A binder for this site had to cover exposed hydrophobic side chains while accommodating the charged residues around them. The target was a RelE/ParE family toxin of a type II toxin-antitoxin system from Stenotrophomonas, and the binder was an 85-residue minibinder.

Target sequence: MGKKNKASKKGADKVGTAKKSQPVREFAFHGSAQDDLSDLPENIRDRFSVALTAVQHGLEPTIAFRHLHVSKGKSAIELKINGRPAYRVVYTTKRPGKVDVVYAGKKTAQGTDTAMMETVEKRLSNL

Starting binder: MLRRRIRRIERRFAKKLKKNGIPPEEEARLMDIFYHAIPLKLKLKKAKSSKDEDASSSSSSDDDFFGSDFFDDFFLVLLRRFASR

Here is the predicted structure of the unmutated complex.
């Protein structure tokens, strides 16, 4: 029978070198992005939520995405759910430990979404 | 009780992972993602939800509380993403 100090088990398992458990990022919603995401249909909101949670854990999103072309020194990723209507969520992981959600909404333009990009650029500049 | 329902859904999700032969390391990742997706879903669900009582078959089981078929679909998508290497 192994003779061990059971009282130190939480110290042994959770020593400050918890390299196996990657720190989970924290969500930050900017401007009206949280309310806008909440206002999406429930099934669409749920798909974005799972995708954002994957990003929170350092994984790729579970849905289609692409990098947006934004101003120098900034970074943003657009999540896409296609359909009628189509939906978009934009986030960045540029700040360590964060998932900064800067846009959520229904796609209303058939090409360049200038209003979305203006909103994204503005909110990115406030980070 | 909402907490009791959440724990039961988590256990059913874990059962599905094991039944599909997911390796323990992948199981832990998928459970972490699932575990954190529920609080986010609740945070985004405003208190302004309207309840429409419909035909007797509109909401029949505990799993329908979170749209269980929808979570099952996301489970399959997650499973294929991680199981496909």
């Amino acid at each position: 029978m192994g003779k061990k100090n059971k009282a130190s088990k939480k110290g042994a398992d959770k020593v400050g070198t918890a390299k196996k458990s990657q720190p989970v990022r924290e969500f930050a919603f900017h401007g009206s992005a949280q309310d806008d995401l909440s206002d999406l249909p429930e099934n669409i909101r749920d798909r974005f939520s799972v995708a954002l949670t994957a990003v929170q854990h350092g994984l790729e999103p579970t849905i289609a995405f692409r990098h947006l072309h934004v101003s120098k020194g900034k970074s943003a990723i657009e999540l896409k759910i296609n359909g009628r209507p189509a939906y978009r969520v934009v986030y960045t992981t540029k700040r360590p430990g964060k998932v900064d959600v800067v846009y959520a909404g229904k796609k209303t333009a058939q090409g360049t979404d200038t209003a979305m990009m203006e909103t994204v650029e503005k909110r990115l500049s406030n980070l | 009780m909402l907490r009791r329902r959440i724990r039961r859904i988590e256990r059913r999700f874990a059962k599905k992972l094991k039944k599909n032969g997911i390796p323990p390391e992948e199981e832990a990742r998928l459970m972490d993602i699932f575990y954190h997706a529920i609080p986010l879903k609740l945070k985004l669900k405003k208190a302004k939800s309207s309840k429409d009582e419909d035909a007797s078959s509109s909401s029949s089981s505990d799993d329908d509380f979170f749209g269980s078929d929808f979570f099952d679909d996301f489970f399959l998508v997650l499973l294929r993403r991680f199981a496909s290497r």

All structures and outcomes described here were computed, not measured by experiment. At the start, the binder's second helix laid Ile33, Ala37, Leu40 and Leu44 along the target, with lysines reaching toward the target's Asp35, Asp39, Glu42 and Asp46. Its third helix added Phe70, Phe74, Leu78 and Phe82. Each step modified the running best, initially this design, and its replacements were carried forward only if the prediction improved.

The first step put asparagine in place of Arg81 in the binder's third helix. Predicted affinity was essentially unaltered. Arginine had only grazed the target's Glu60 and Thr62, and asparagine lay just as loosely against that loop. Elsewhere, binder Leu40 gained contact with target Phe29, while binder Lys46 lost contacts that included its salt bridge to target Asp39. The starting design remained the running best.

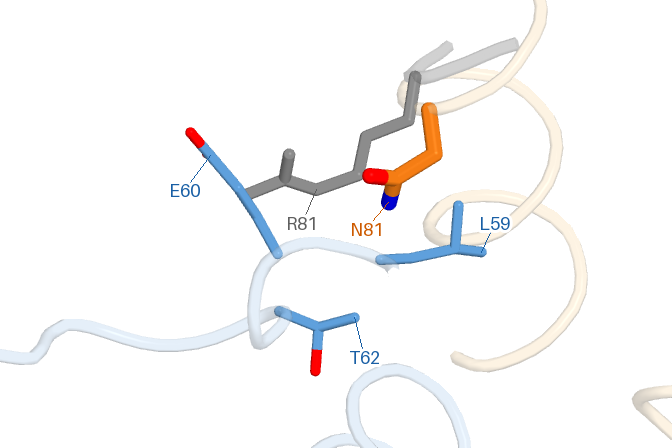
Asparagine (orange) in place of Arg81 (gray) near target Leu59, Glu60 and Thr62 (blue), with the old binder superimposed on the new pose. Only one of the repeated predictions is pictured each time, with dashes for its possible hydrogen bonds; a bond that most other predictions lack is treated as absent in the text.

With phenylalanine in place of Leu44 in the second helix, predicted binding was worse. Leucine had fitted against the target's Leu37 and Arg45 and made a backbone hydrogen bond to its Ser38. The variant could not be placed reliably, suggesting that the rigid ring was too bulky for this spot.

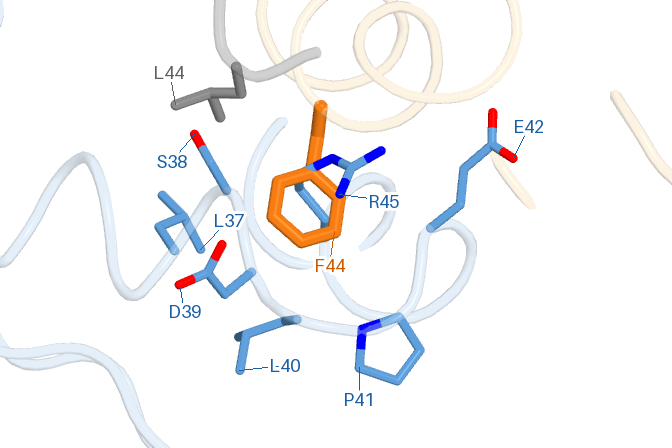
Phenylalanine in place of Leu44, overlaid on the earlier pose beside target Leu37, Ser38 and Arg45.

In the variant with phenylalanine in place of Leu40, one helical turn away, the binder's modelled hold was weaker. Leucine had rested against the target's Phe27 and Ser49, whereas phenylalanine gave no dependable arrangement. Since both side chains are hydrophobic, size or shape probably made the difference.

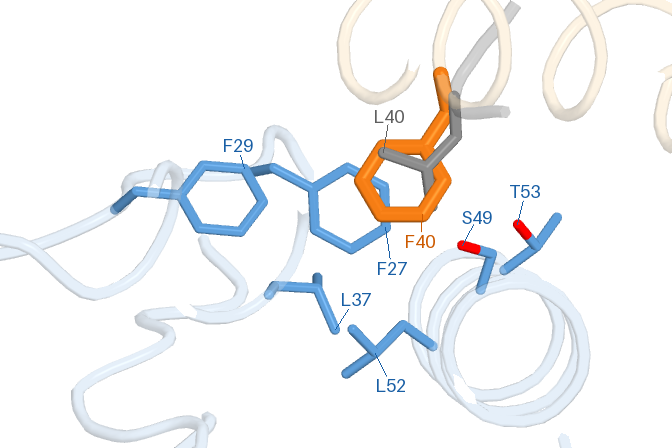
Phenylalanine in place of Leu40, among target Phe27, Phe29 and Ser49.

The next step paired phenylalanine in place of Leu40 with methionine in place of Phe66. Predicted affinity was compromised, and the binding geometry was again uncertain. Binder Phe66 lay in a loop with no lasting target contact. The ring at position 40 could account for the loss by itself, and methionine did not rescue it.

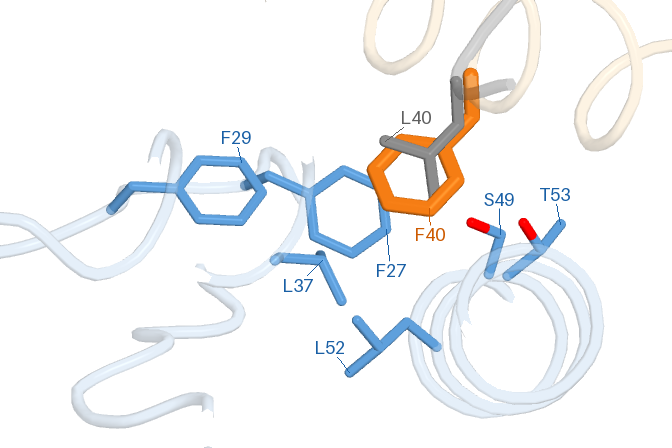
Phenylalanine in place of Leu40, with target Phe27, Leu37, Ser49 and Leu52.

With serine in place of His36 in the second helix, computed binding was about the same, and histidine was retained. Serine preserved both the hydrogen bond and the close contact with target His57. The binder shifted, gaining contacts with the target's Phe29, Val50 and Thr53 while giving up others with its Asp35 and Leu59. A small hydroxyl apparently served as well as an imidazole ring.

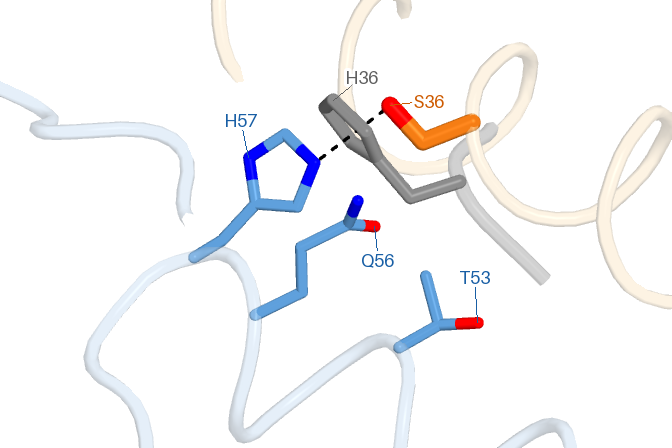
Serine in place of His36, near target Thr53, Gln56 and His57.

In the variant with asparagine in place of Ile33 and glutamate in place of Leu44, the predicted hold was weaker. Isoleucine had covered the target's Thr53, His57 and Leu59, and leucine its Leu37 and Arg45. No trustworthy complex emerged. Burying polar groups at both ends of this hydrophobic stripe was probably costly, although the two effects could not be separated.

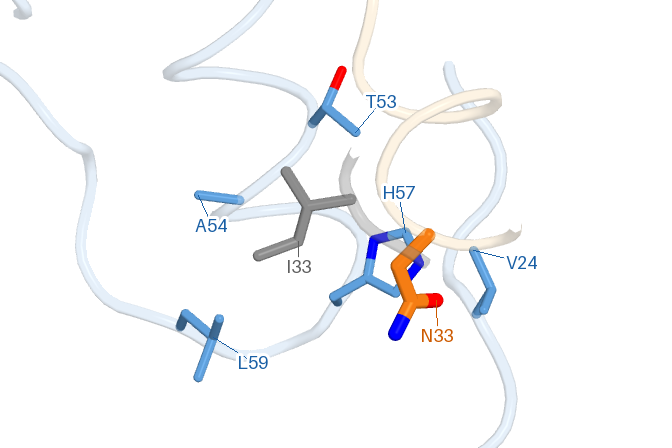
Asparagine in place of Ile33, overlaid on the earlier pose beside target Thr53, His57 and Leu59.

For proline in place of Asp32 in the second helix and arginine in place of Ser68 in the third, predicted affinity was improved. Both entered the running best. Position 32 only brushed target His57 before and after, and position 68 had no persistent partner. The binder shifted, however, bringing its Phe70 onto target Val50, its Asp73 into a salt bridge with target Arg47, and its Arg81 onto target Leu59, which binder Phe82 left. The benefit therefore seemed indirect and could not be assigned to either replacement.

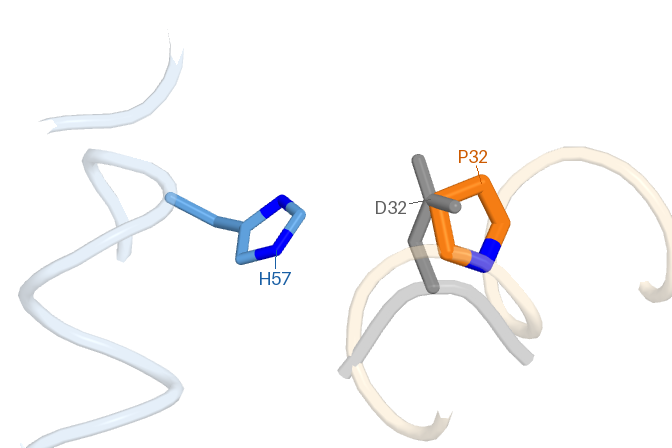
Proline in place of Asp32, near target His57.

With tyrosine in place of Ile33 and leucine in place of Asp69, predicted binding was far worse. Isoleucine had leaned on target His57, while the aspartate, in the third helix, had scarcely reached target Asn43. The variant had no well-defined position on the target. Crowding by tyrosine was a plausible cause, though leucine could have contributed.

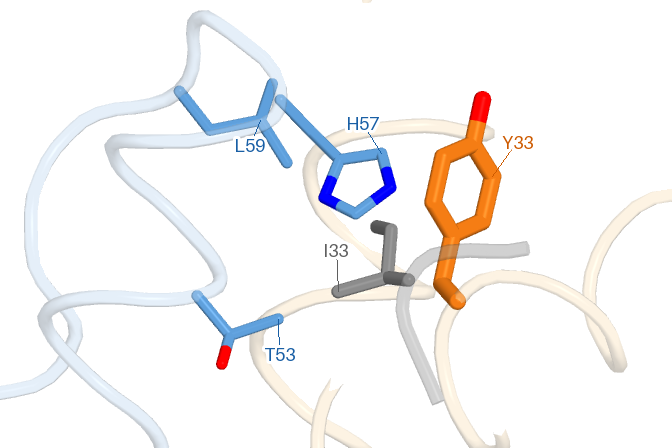
Tyrosine in place of Ile33, with target Thr53, His57 and Leu59.

In the variant with glutamate in place of Pro32 and lysine in place of Arg81, the modelled hold was weaker. Glutamate made fuller contact with target His57 than proline had, but lysine lost arginine's contact with target Leu59 and merely skimmed the adjacent Glu60. Either that loss or the return of an acid to position 32 might have been responsible.

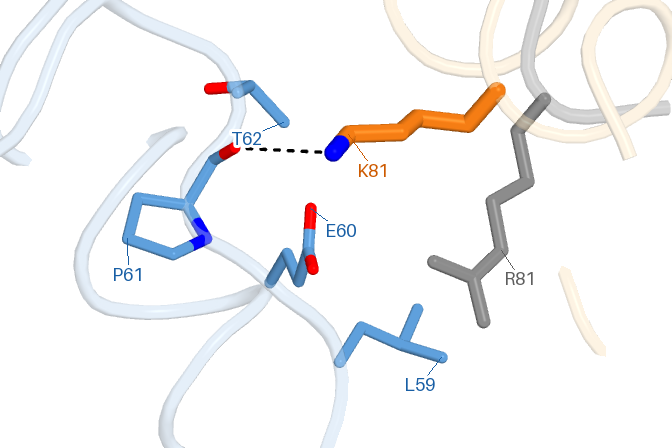
Lysine in place of Arg81, beside target Leu59, Glu60, Pro61 and Thr62.

For threonine in place of Ile33 and tryptophan in place of Arg81, predicted affinity was severely compromised. The original residues had lain against the target's His57 and Leu59, respectively, and the new ones could not be located with confidence. Threonine keeps isoleucine's branching but offers less nonpolar surface, while tryptophan needs room for a broad ring, so either might have disturbed the fit.

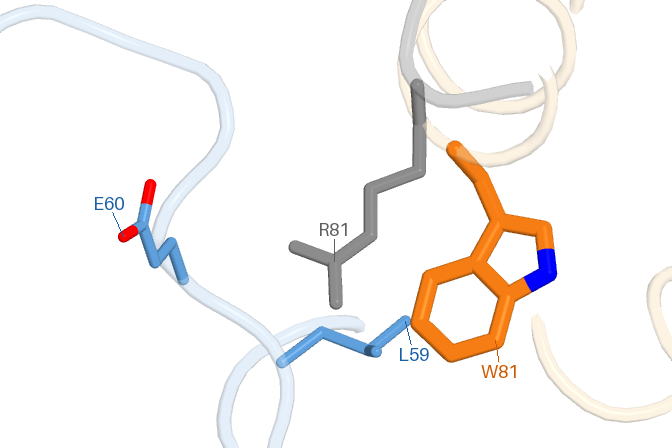
Tryptophan in place of Arg81, overlaid on the earlier pose near target Leu59 and Glu60.

With methionine in place of Lys43 in the second helix and tyrosine in place of Asp73 in the third, computed binding was worse. Methionine kept lysine's contact with target Gln34 and also reached target Phe29. Tyrosine lay against the target's Arg47 and Val50, but the salt bridge to that arginine disappeared, and a shift drew binder Arg81 off target Leu59. The added nonpolar contact apparently did not repay these losses.

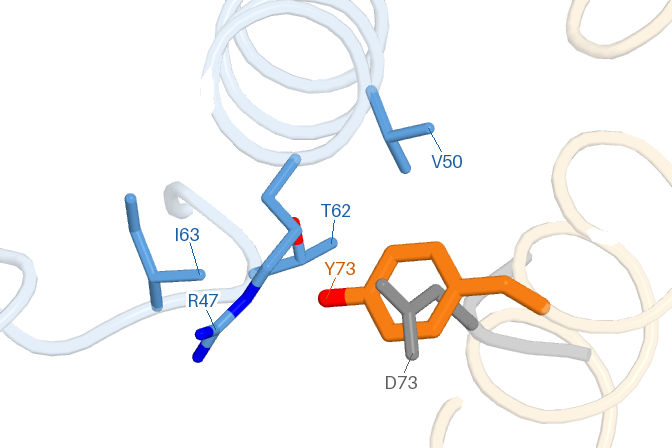
Tyrosine in place of Asp73, with target Arg47 and Val50.

In the variant with glycine in place of Pro32 and glutamine in place of Lys46, the predicted hold was weaker, and no reliable complex was obtained. Proline had hardly met target His57, whereas lysine had touched target Ser38 and paired with the neighbouring Asp39. Glycine might have loosened the second helix, and neutral glutamine could not supply the charge pair.

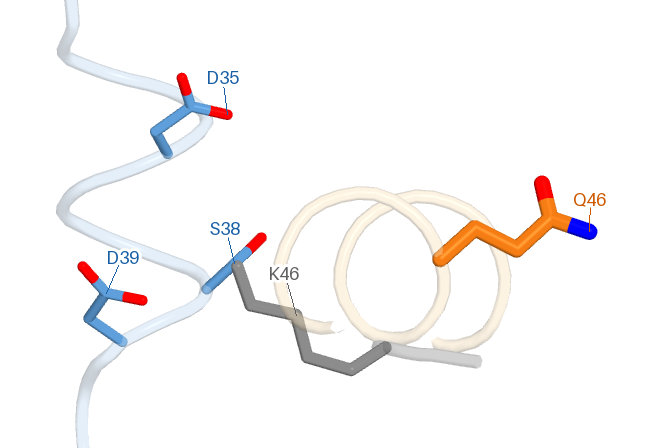
Glutamine in place of Lys46, near target Asp35, Ser38 and Asp39.

For methionine in place of Glu10 and alanine in place of Val77, predicted affinity was compromised. Position 10, in the first helix, had no regular target contact in either form. In the third helix, valine had rested on target Thr62, which the shorter alanine hardly reached. The binder also moved, losing the hydrogen bond from its His36 to target His57 and the contact of its Arg81 with target Leu59. Valine may have helped to seat it.

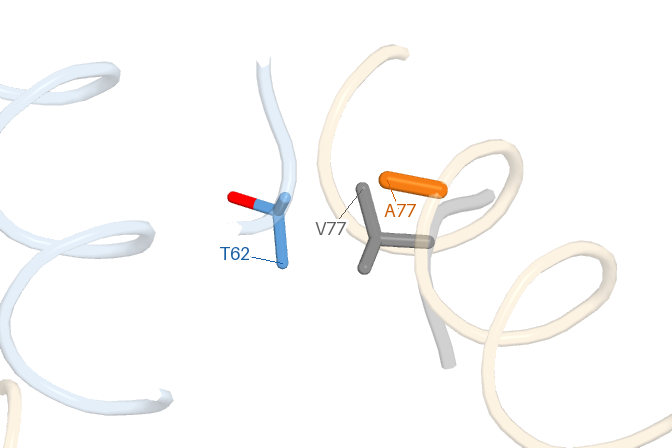
Alanine in place of Val77, beside target Thr62.

With asparagine in place of Lys41 in the second helix and lysine in place of Arg81, modelled binding was far worse. The original lysine had formed a salt bridge with target Asp46, and the arginine had covered target Leu59. Disturbing both helices together might explain why the variant found no convincing orientation.

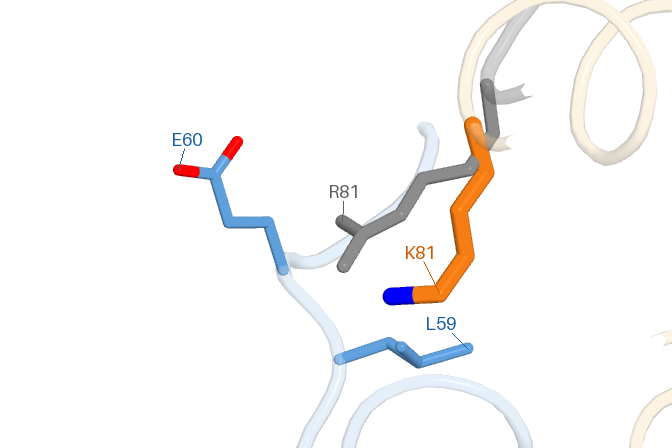
Lysine in place of Arg81, overlaid on the earlier pose near target Leu59 and Glu60.

In the variant with alanine in place of Lys15, the predicted hold was stronger, and this became the running best. Neither residue made sustained contact with the target from the first helix, so the contacts did not explain the gain. Alanine favors helices and may have steadied the binder's fold.

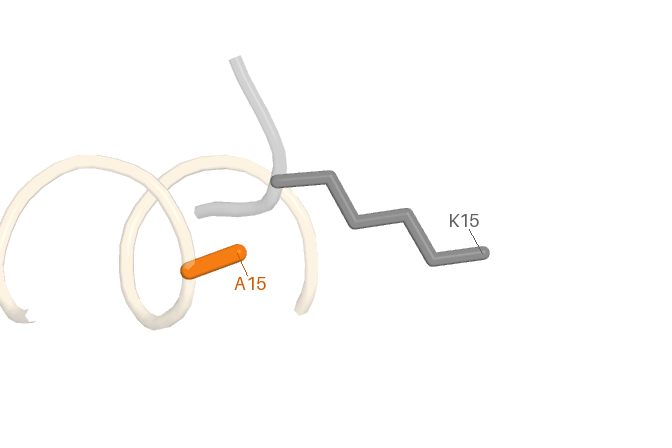
Alanine in place of Lys15, with no target residue close enough to show.

For phenylalanine in place of Lys41, predicted affinity was improved, and the replacement was kept. The ring lay against target Asp46, lysine's former salt-bridge partner, while binder His36 lost its hydrogen bond to target His57. An exposed charge pair competes with water and often contributes little, so covering this part of the target helix may have been worth more.

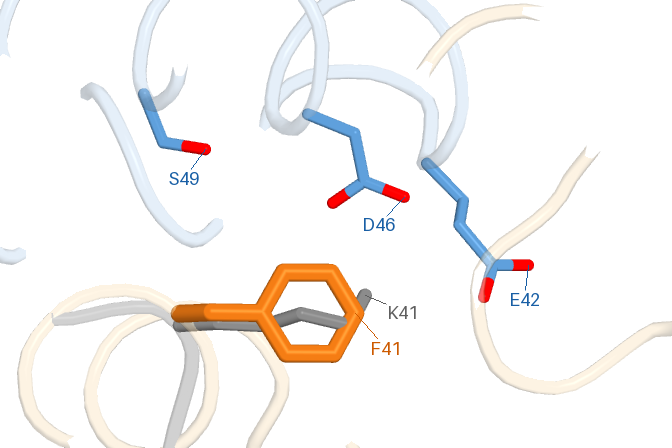
Phenylalanine in place of Lys41, with target Glu42, Asp46 and Ser49.

With isoleucine in place of Phe70 and alanine in place of Arg81, computed binding was better, and both were carried forward. Phenylalanine had touched target Val50, whereas isoleucine settled against the target's Asp46 and Arg47. Alanine gave up arginine's hydrogen bond to the backbone of target His57 and most of its contact with target Leu59. Binder Phe41 now reached target Ser49, although binder Asp73 lost its salt bridge. A closer fit around target Asp46 possibly outweighed the lost polar interactions, but neither replacement was tested alone.

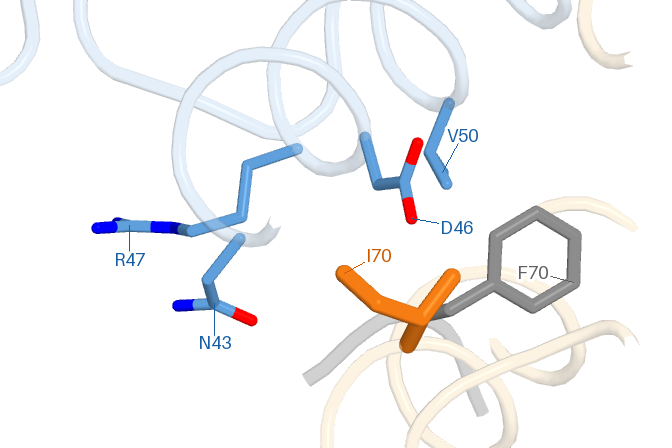
Isoleucine in place of Phe70, among target Asn43, Asp46, Arg47 and Val50.

In the variant with arginine in place of Phe41 and glutamine in place of Lys51, the predicted hold was much weaker. Position 51, in a binder loop, had no stable target partner either way. Arginine restored the salt bridge to target Asp46, and binder His36 regained its hydrogen bond. However, the ring's contact with target Ser49 was gone, as was that of binder Ala37 with target Thr53. This again suggested that close packing mattered more here than charge pairing.

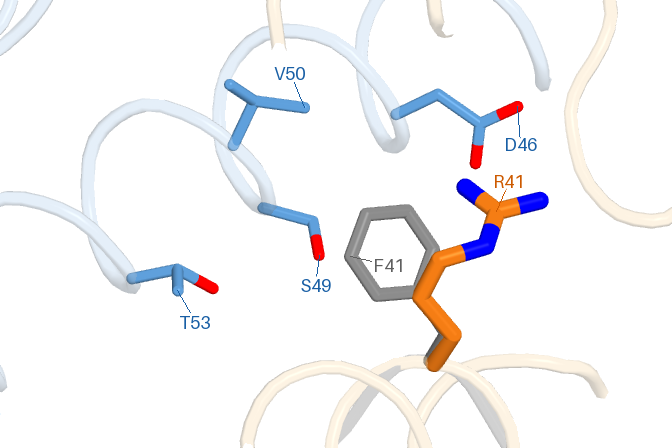
Arginine in place of Phe41, with target Asp46, Ser49, Val50 and Thr53.

The best design overall thus carried Ala15, Pro32, Phe41, Arg68, Ile70 and Ala81. It was predicted to bind far better than the starting design, through a confidently modelled interface.

Final binder: MLRRRIRRIERRFAAKLKKNGIPPEEEARLMPIFYHAIPLFLKLKKAKSSKDEDASSSSSSDDDFFGRDIFDDFFLVLLRAFASR

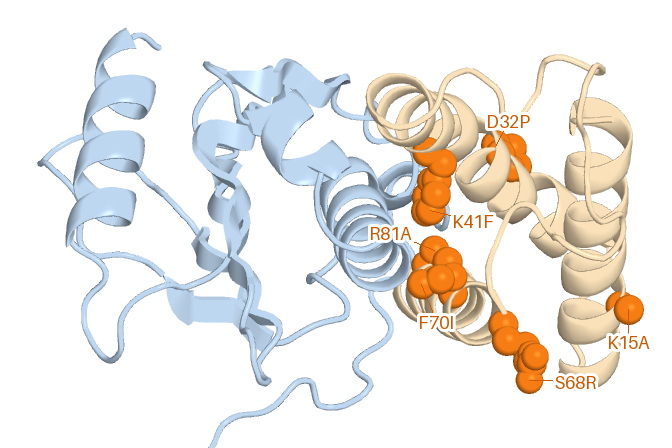
The final complex, with the target pale blue, the binder pale orange and the side chains that differ from the start as orange spheres.

The predictions favored a largely nonpolar face on the binder's second helix: Ile33 against target His57, Ala37 against target Thr53, Leu40 against the target's Phe27, Phe29 and Ser49, and Leu44 against its Leu37 and Arg45. They preferred leucine to phenylalanine at positions 40 and 44, but phenylalanine to lysine at 41, over the target's Asp46 and Ser49. Position 36 accepted histidine or serine. On the third helix, the favored design set hydrophobic Ile70, Phe74 and Val77 along the target helix from Asp46 to Ala54, with binder Arg80 hydrogen-bonded to the backbone of target Pro61. Position 81 did not need a long side chain, and alanine at 15 helped from outside the interface.

The predictions argued most directly against enlarging the leucines at 40 and 44. Less certainly, because the evidence came from paired replacements, they discouraged polar or aromatic residues at 33, an acid at 44, asparagine or arginine at 41, shortening Val77 and giving up Pro32. Despite its many charges, this site appeared to reward well-fitted nonpolar side chains more consistently than salt bridges.